# Side-chain replacements in a minibinder against a molybdopterin synthase sulfur carrier subunit

A phenylalanine on one of the target's strands, met by two binder helices at once, is the most distinctive residue of this site. The target is the molybdopterin synthase sulfur carrier subunit from Acidobacteriota, and the binder is a helical minibinder of 94 residues. Every structure here is predicted, and every binding outcome is inferred from those predictions, not measured.

Target sequence: MKREICIRVMFFASTADVVGKRTIEVLVPEGSKSKELFDKLIAEFPELSDKKLLFAVNQEYANGNEVLRDGDEVAIFTPVSGG

Starting binder: SEEDKRYRKQALGILRIIKKLFEELLDEAKKGKAKKKNRKKDIKQFEKNIKIIDAKIKKIKSLEDPDADELDEILEEAFQQIDFDPIFEFLENQ

Folding the sequences together gives this model.
Amino acid sequence: MKREICIRVMFFASTADVVGKRTIEVLVPEGSKSKELFDKLIAEFPELSDKKLLFAVNQEYANGNEVLRDGDEVAIFTPVSGG
Amino acid sequence: SEEDKRYRKQALGILRIIKKLFEELLDEAKKGKAKKKNRKKDIKQFEKNIKIIDAKIKKIKSLEDPDADELDEILEEAFQQIDFDPIFEFLENQ
Repeated sequence: MKREICIRVMFFASTADVVGKRTIEVLVPEGSKSKELFDKLIAEFPELSDKKLLFAVNQEYANGNEVLRDGDEVAIFTPVSGG
Repeated sequence: SEEDKRYRKQALGILRIIKKLFEELLDEAKKGKAKKKNRKKDIKQFEKNIKIIDAKIKKIKSLEDPDADELDEILEEAFQQIDFDPIFEFLENQ
């Protein structure tokens, strides 16, 4: 029940600049919702909290209710240039 | 590289997500005659934004093996040309 799954997180444009990374792998418990991952990312990279963020899971808009699966790809971006 | 290919796939996904959101806003503006005096301006703006996004999707698809920097530059061009306030307002009201 405490198995972890691996999520590939990719940062785009100004979020990559703020975080200083393009891609990371994040472990979350099996059955985690996407919101739990998003909250974990903001806790790890507090600079993101000043941004209006959009998230995608496997190239579809994510509102935080998506159940994550091992190997899922998550994209993070803020469509506000010049950040 | 394999990482660049993943980045490309996700960049296209981002643009397609944004396009869908403006398509929903456009549809609401065409139907939602009750809300805004700026309805005609909004329709024109949302149509323009969709055209900008389509041009960026086409640009990415025309590139052979783009790297992450090229992909980010194209995304940033789209982000500079488009006002995203309507999308954030739409999402807050969902």

Each candidate is made from and compared with the baseline, the best design so far. Residues belong to the binder unless marked as the target's.

## Helices 1 and 3 around target Phe12

The first candidate combines p.Gln10Ser in helix 1 with p.Leu75Trp in helix 3, and computed binding goes down sharply. Ser10 still touches target Met10 and Phe12, but loses glutamine's hydrogen bond to target Glu73 and its packing against target Gln59 and Ala75. The bulkier Trp75 reaches target Phe77 as well as Phe12, while Asp72 lets go of target Ala13. Either replacement could be responsible, and neither is kept.

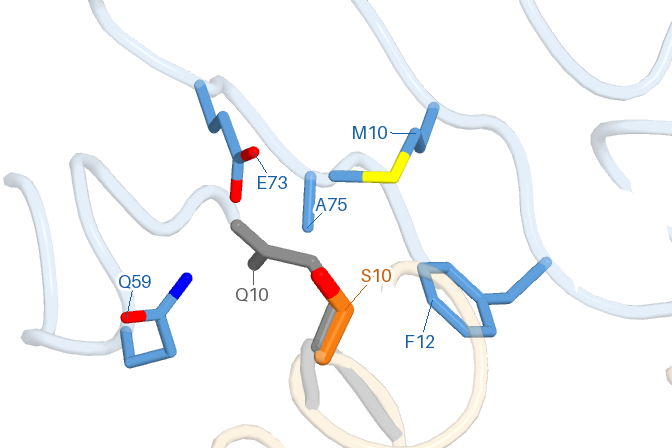
Close-up of p.Gln10Ser, with the old side chain gray, the new one orange, and target Met10, Phe12, Gln59, Glu73 and Ala75 blue. The close-ups each come from a single predicted structure, whose polar contacts are dashed; the text goes by what most predictions agree on, which may be fewer bonds.

Pairing p.Ala11Ile in helix 1 with p.Leu91Ile in helix 4 is computed to be unfavorable. Ile11 rests on target Phe12, which alanine only grazed, and Ile91 stays against target Tyr61. However, Tyr7 loses its packing and backbone hydrogen bond with target Phe11, and Ile14 leaves target Ala75. Added bulk at position 11 may displace its neighbors.

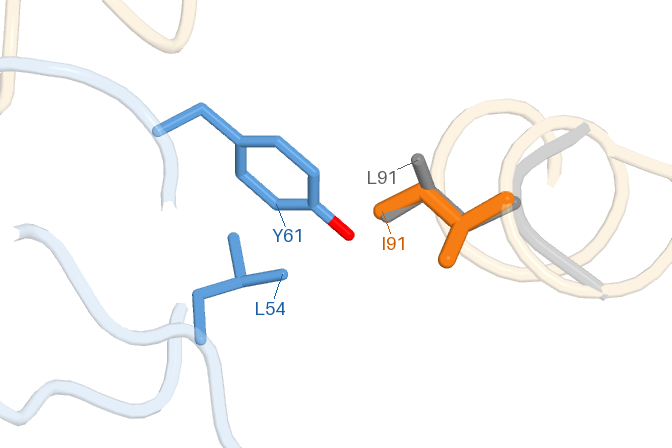
The p.Leu91Ile replacement beside target Leu54 and Tyr61.

With p.Ile14Leu and p.Leu91Val, computed binding goes down steeply. Leu14 meets the same target residues as isoleucine (Phe12, Ala75 and Phe77), and Val91 retains target Tyr61. Elsewhere, Phe88 gains target Leu53, while packing is lost between Tyr7 and target Phe11 and between Gln10 and target Gln59. These modest shifts do not explain so large a drop.

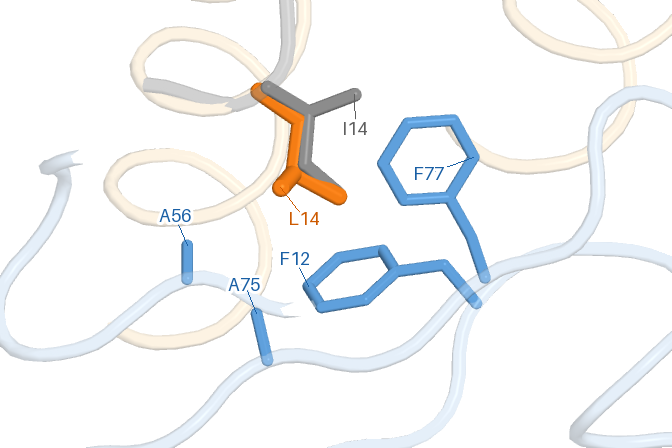
The p.Ile14Leu replacement among target Phe12, Ala56, Ala75 and Phe77.

The helix 3 replacements p.Asp72Tyr and p.Phe79Leu are together computed to be unfavorable. Asp72 forms a salt bridge with target Arg22 and a hydrogen bond to the backbone of target Ala13. Tyrosine instead bonds to the backbone of target Phe11 and lies against target Phe12 and Arg22, with no charge to offer. Leu79 only brushes target Ala13 and Pro79 and no longer reaches target Thr78. Lost charge pairing and thinner packing may both contribute.

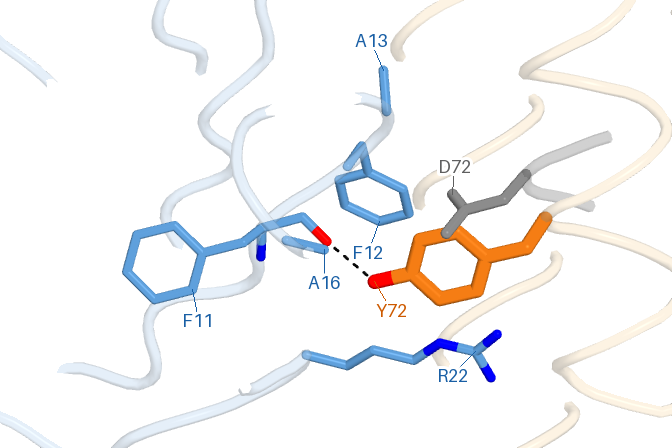
View of p.Asp72Tyr with target Phe11, Phe12, Ala13 and Arg22.

Helix 1 next receives p.Glu3Asp and p.Ile14Thr, and computed binding goes down by a wide margin. The shorter Asp3 loses the hydrogen bond to target Thr23. Thr14 holds target Phe77 but gives up target Phe12 and Ala75. A small polar side chain plausibly suits this nonpolar patch poorly, although its effect is not isolated.

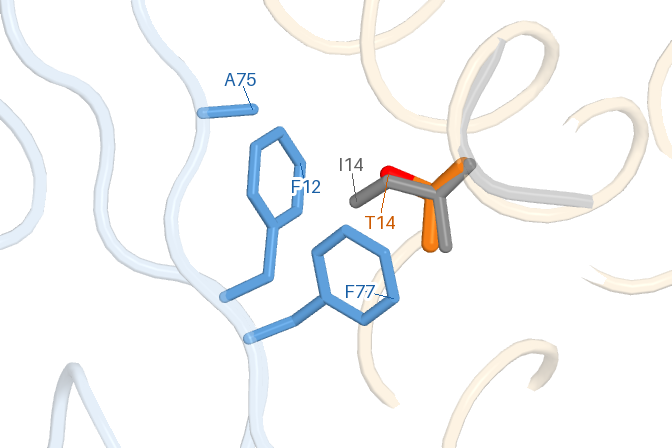
The p.Ile14Thr replacement facing target Phe12, Ala75 and Phe77.

## The polar edge and the flanking aromatic contacts

The starting design is still the baseline when p.Lys9Arg and p.Gln10Thr leave computed binding about level. Arg9 preserves lysine's salt bridge with target Glu73 and its contact with target Gln59. Thr10 keeps only target Met10 and Phe12, just as serine did. Glutamine's other contacts therefore seem dispensable here, which casts some suspicion on Trp75 in the first candidate.

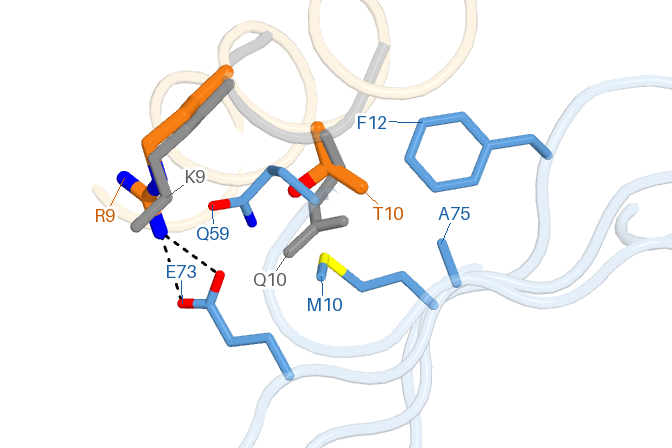
View of p.Gln10Thr and p.Lys9Arg with target Met10, Phe12, Gln59 and Glu73.

A candidate carrying p.Arg6Leu in helix 1 and p.Phe84Leu in helix 4 is computed to be unfavorable. Leu6 lies against target Arg8 and Met10 and removes a positive charge close to that arginine, but it forfeits the salt bridge with target Glu73. Leu84 still touches target Pro79. The lost ion pair may outweigh the relieved repulsion, though Tyr7 and Ile14 also shed some packing.

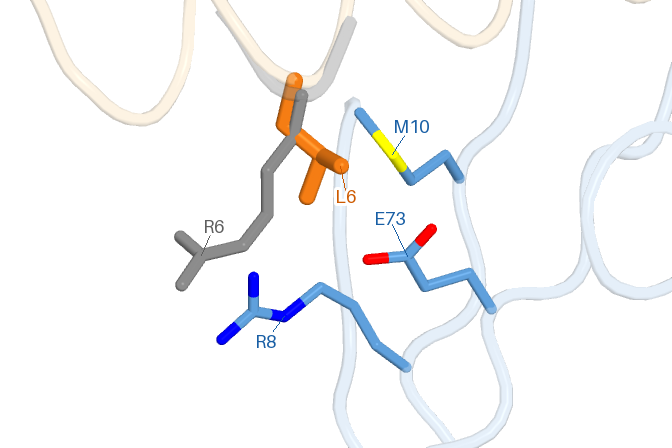
The p.Arg6Leu replacement near target Arg8, Met10 and Glu73.

Computed binding is essentially unchanged by p.Tyr7Phe with p.Phe84Tyr. Lacking the hydroxyl, Phe7 makes no hydrogen bond to target Arg22 or the backbone of target Phe11, yet its ring settles against target Met10, Phe12 and Arg22. Tyr84 remains on target Pro79. The ring at position 7 may matter more than its hydroxyl. The baseline stays as it is.

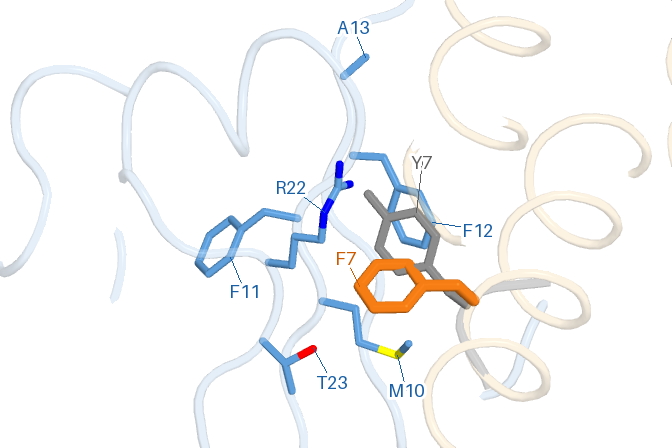
Close-up of p.Tyr7Phe with target Met10, Phe11, Phe12 and Arg22.

Introducing p.Ile17Pro and p.Phe79Thr sends computed binding down. Pro17 keeps target Glu60 and Tyr61 but loses target Ala56 and Gln59, and proline, which lacks a backbone amide hydrogen, may also disturb helix 1. Thr79 stays on target Pro79 while trading target Ala13 and Thr78 for target Phe77. Both smaller side chains probably cover the surface less well.

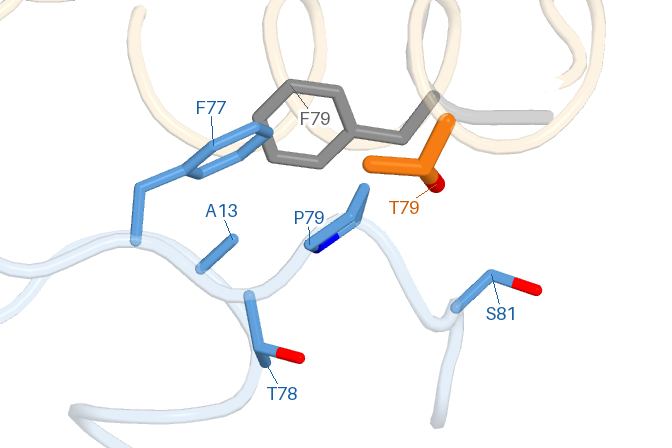
The p.Phe79Thr replacement beside target Ala13, Phe77, Thr78 and Pro79.

The combination of p.Lys9Arg and p.Leu91Phe is computed to be unfavorable. Arg9 again reproduces lysine's contacts, and Phe91 reaches target Leu54 in addition to target Tyr61. The only loss is Gln10's packing against target Gln59, so the contacts offer no clear explanation.

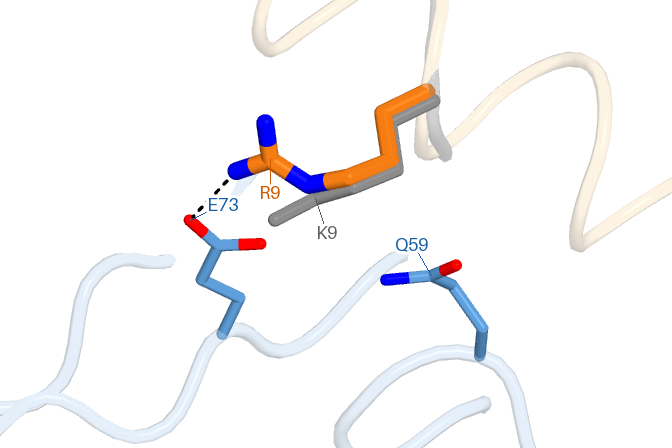
View of p.Lys9Arg with target Gln59 and Glu73.

For p.Ile17Phe with p.Asp69Glu, computed binding goes down. The ring at position 17 meets target Tyr61 and Phe77 but abandons target Ala56, Gln59 and Glu60, which isoleucine covers. In helix 3, Glu69 scarcely reaches target Arg22, and the salt bridge is gone. Preserving a charge does not guarantee the geometry that an ion pair needs.

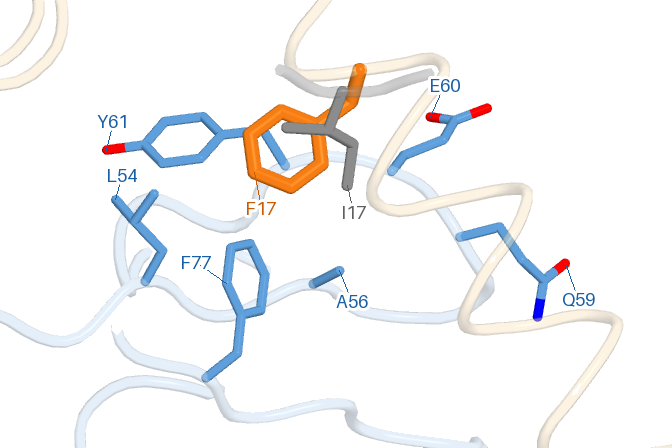
The p.Ile17Phe replacement among target Ala56, Gln59, Glu60, Tyr61 and Phe77.

Together, p.Gln10Thr and p.Glu76Lys are computed to be roughly neutral. In helix 3, Lys76 turns a like-charge approach to target Asp17 into a salt bridge. Thr10 now hydrogen-bonds to target Gln59, but glutamine's bond to target Glu73 is lost, as is Arg6's salt bridge to that residue. Gains and losses may cancel, and neither replacement is carried forward.

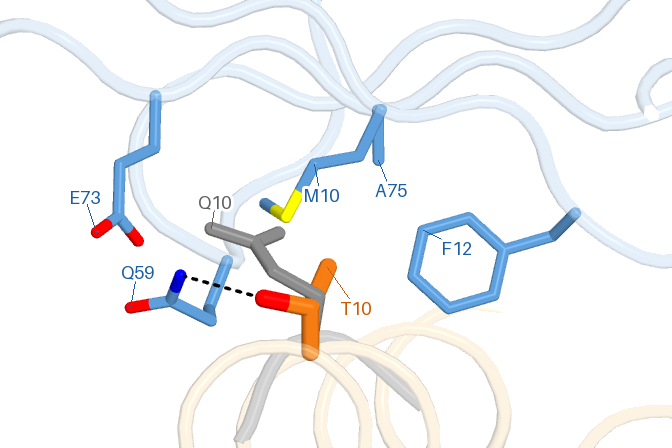
Close-up of p.Gln10Thr with target Met10, Phe12, Gln59 and Glu73.

With p.Gln10Asn and p.Gln80Ser, computed binding goes up. Asn10, one methylene shorter than glutamine, gives up target Ala75 but hydrogen-bonds to both target Gln59 and Glu73 while staying against target Met10 and Phe12. Arg6 adds packing with target Glu73, and Phe88 with target Val80. Position 80 in helix 3 has no stable target contact before or after, so a better-placed amide is the likelier cause, though this is unproven. This candidate becomes the baseline.

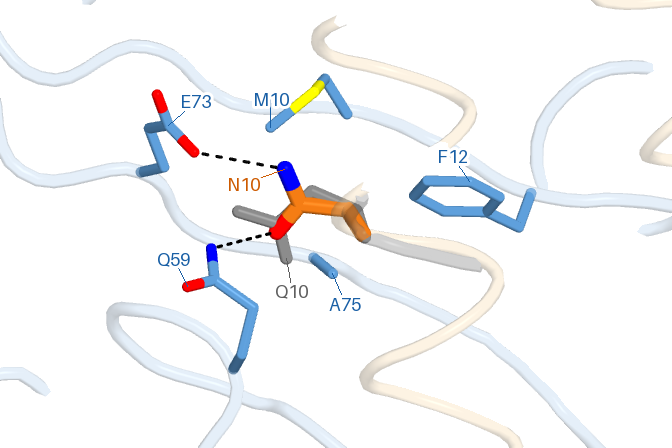
Close-up of p.Gln10Asn with target Met10, Phe12, Gln59 and Glu73.

On that baseline, p.Lys9Arg with p.Asn10Asp is computed to be unfavorable. Arg9 behaves as before. Asp10 keeps the hydrogen bond to target Gln59, but presents a negative charge to target Glu73 where asparagine offered a donor. Arg6 also loses its salt bridge there. Repulsion between the carboxylates is a reasonable inference, and Asn10 stays.

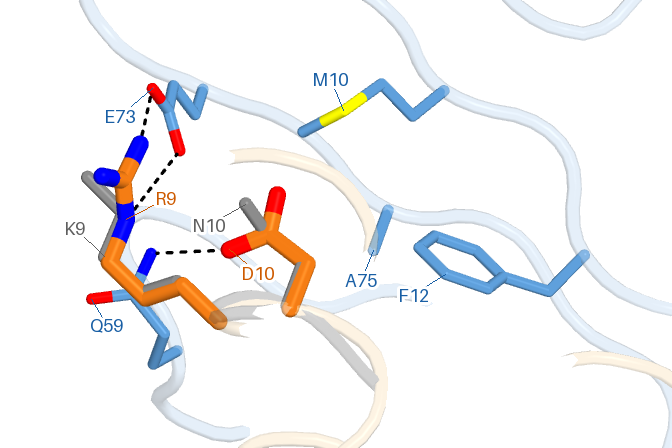
View of p.Asn10Asp and p.Lys9Arg with target Met10, Phe12, Gln59 and Glu73.

## The target's C-terminal tail and Arg22 loop

Computed binding goes up when p.Phe79Tyr is combined with p.Phe84Pro. In the baseline, both phenylalanines touch only target Pro79. Tyr79 extends to target Thr78 and Ser81, and Pro84 adds target Val80, although Tyr7 loses its hydrogen bond to target Arg22. Broader coverage of the tail may explain the gain, with tyrosine's polar tip suiting the hydroxyl-bearing residues there. Neither replacement can be credited alone, and both enter the baseline.

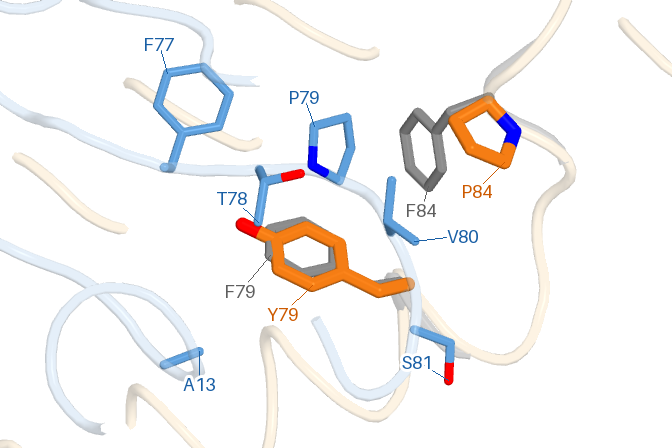
View of p.Phe79Tyr and p.Phe84Pro with target Thr78, Pro79, Val80 and Ser81.

Against this updated baseline, p.Asp69Asn with p.Phe88Gln is computed to be unfavorable. Asn69 reduces the salt bridge with target Arg22 to a hydrogen bond, and Tyr7 slips off that arginine. In helix 4, Gln88 retains target Lys52 but loses target Leu54, Pro79 and Val80. A polar amide is probably a poor substitute for a ring on this hydrophobic cluster.

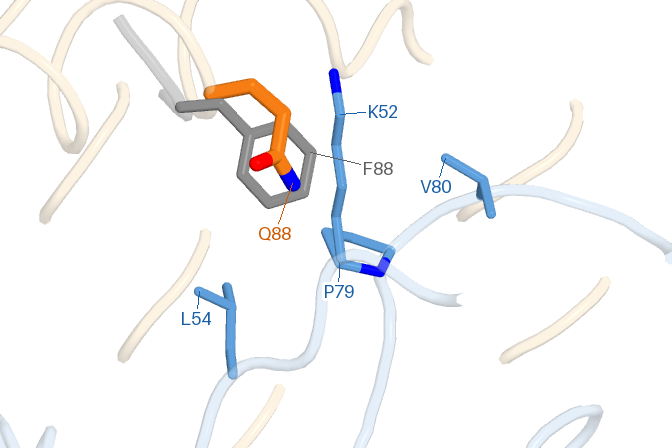
The p.Phe88Gln replacement beside target Lys52, Leu54, Pro79 and Val80.

When p.Asp69Arg accompanies p.Asp72Leu, computed binding goes down. Both salt bridges to target Arg22 disappear, and Arg69 finds no lasting partner. Leu72 lies against target Phe12 and Ala13, but its side chain cannot hydrogen-bond to the backbone. New contacts elsewhere, including a hydrogen bond from Glu3 to target Thr23, apparently do not compensate, and the baseline is retained.

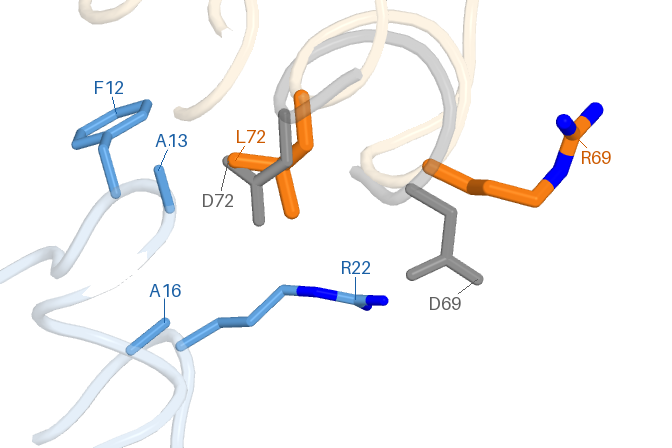
View of p.Asp72Leu and p.Asp69Arg with target Phe12, Ala13, Ala16 and Arg22.

## The whole interface

The best design overall carries p.Gln10Asn, p.Phe79Tyr, p.Gln80Ser and p.Phe84Pro. Its computed binding is far above that of the starting design, and its interface is predicted with confidence.

Final binder: SEEDKRYRKNALGILRIIKKLFEELLDEAKKGKAKKKNRKKDIKQFEKNIKIIDAKIKKIKSLEDPDADELDEILEEAYSQIDPDPIFEFLENQ

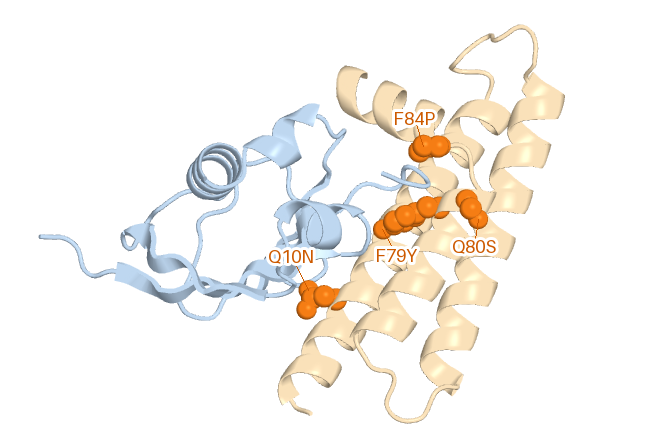
The final complex, with the target pale blue, the binder pale orange, and side chains that differ from the start as orange spheres.

The predictions favor a binder that covers the target's nonpolar strand surface with closely fitting side chains. These are an aromatic ring at position 7 and Leu75 against target Phe12, Ile14 across target Phe12, Ala75 and Phe77, and Ile17 and Leu91 at target Tyr61. Along the target's tail they favor Tyr79 with Pro84, while Phe88 spans target Leu54, Pro79 and Val80.

Around this core, the preferred design matches the target's polar groups. Asn10 bridges target Gln59 and Glu73, positive side chains at positions 6 and 9 pair with that glutamate, and aspartates at 69 and 72 pair with target Arg22.

The predictions argue against an acid at position 10, removal of the salt bridges at 6, 69 and 72, small side chains at 79, and a polar one at 88. Even conservative hydrophobic replacements at 14, 17 and 91 appear only in candidates computed to be unfavorable. Because every candidate changes two residues, each single-position preference remains an inference.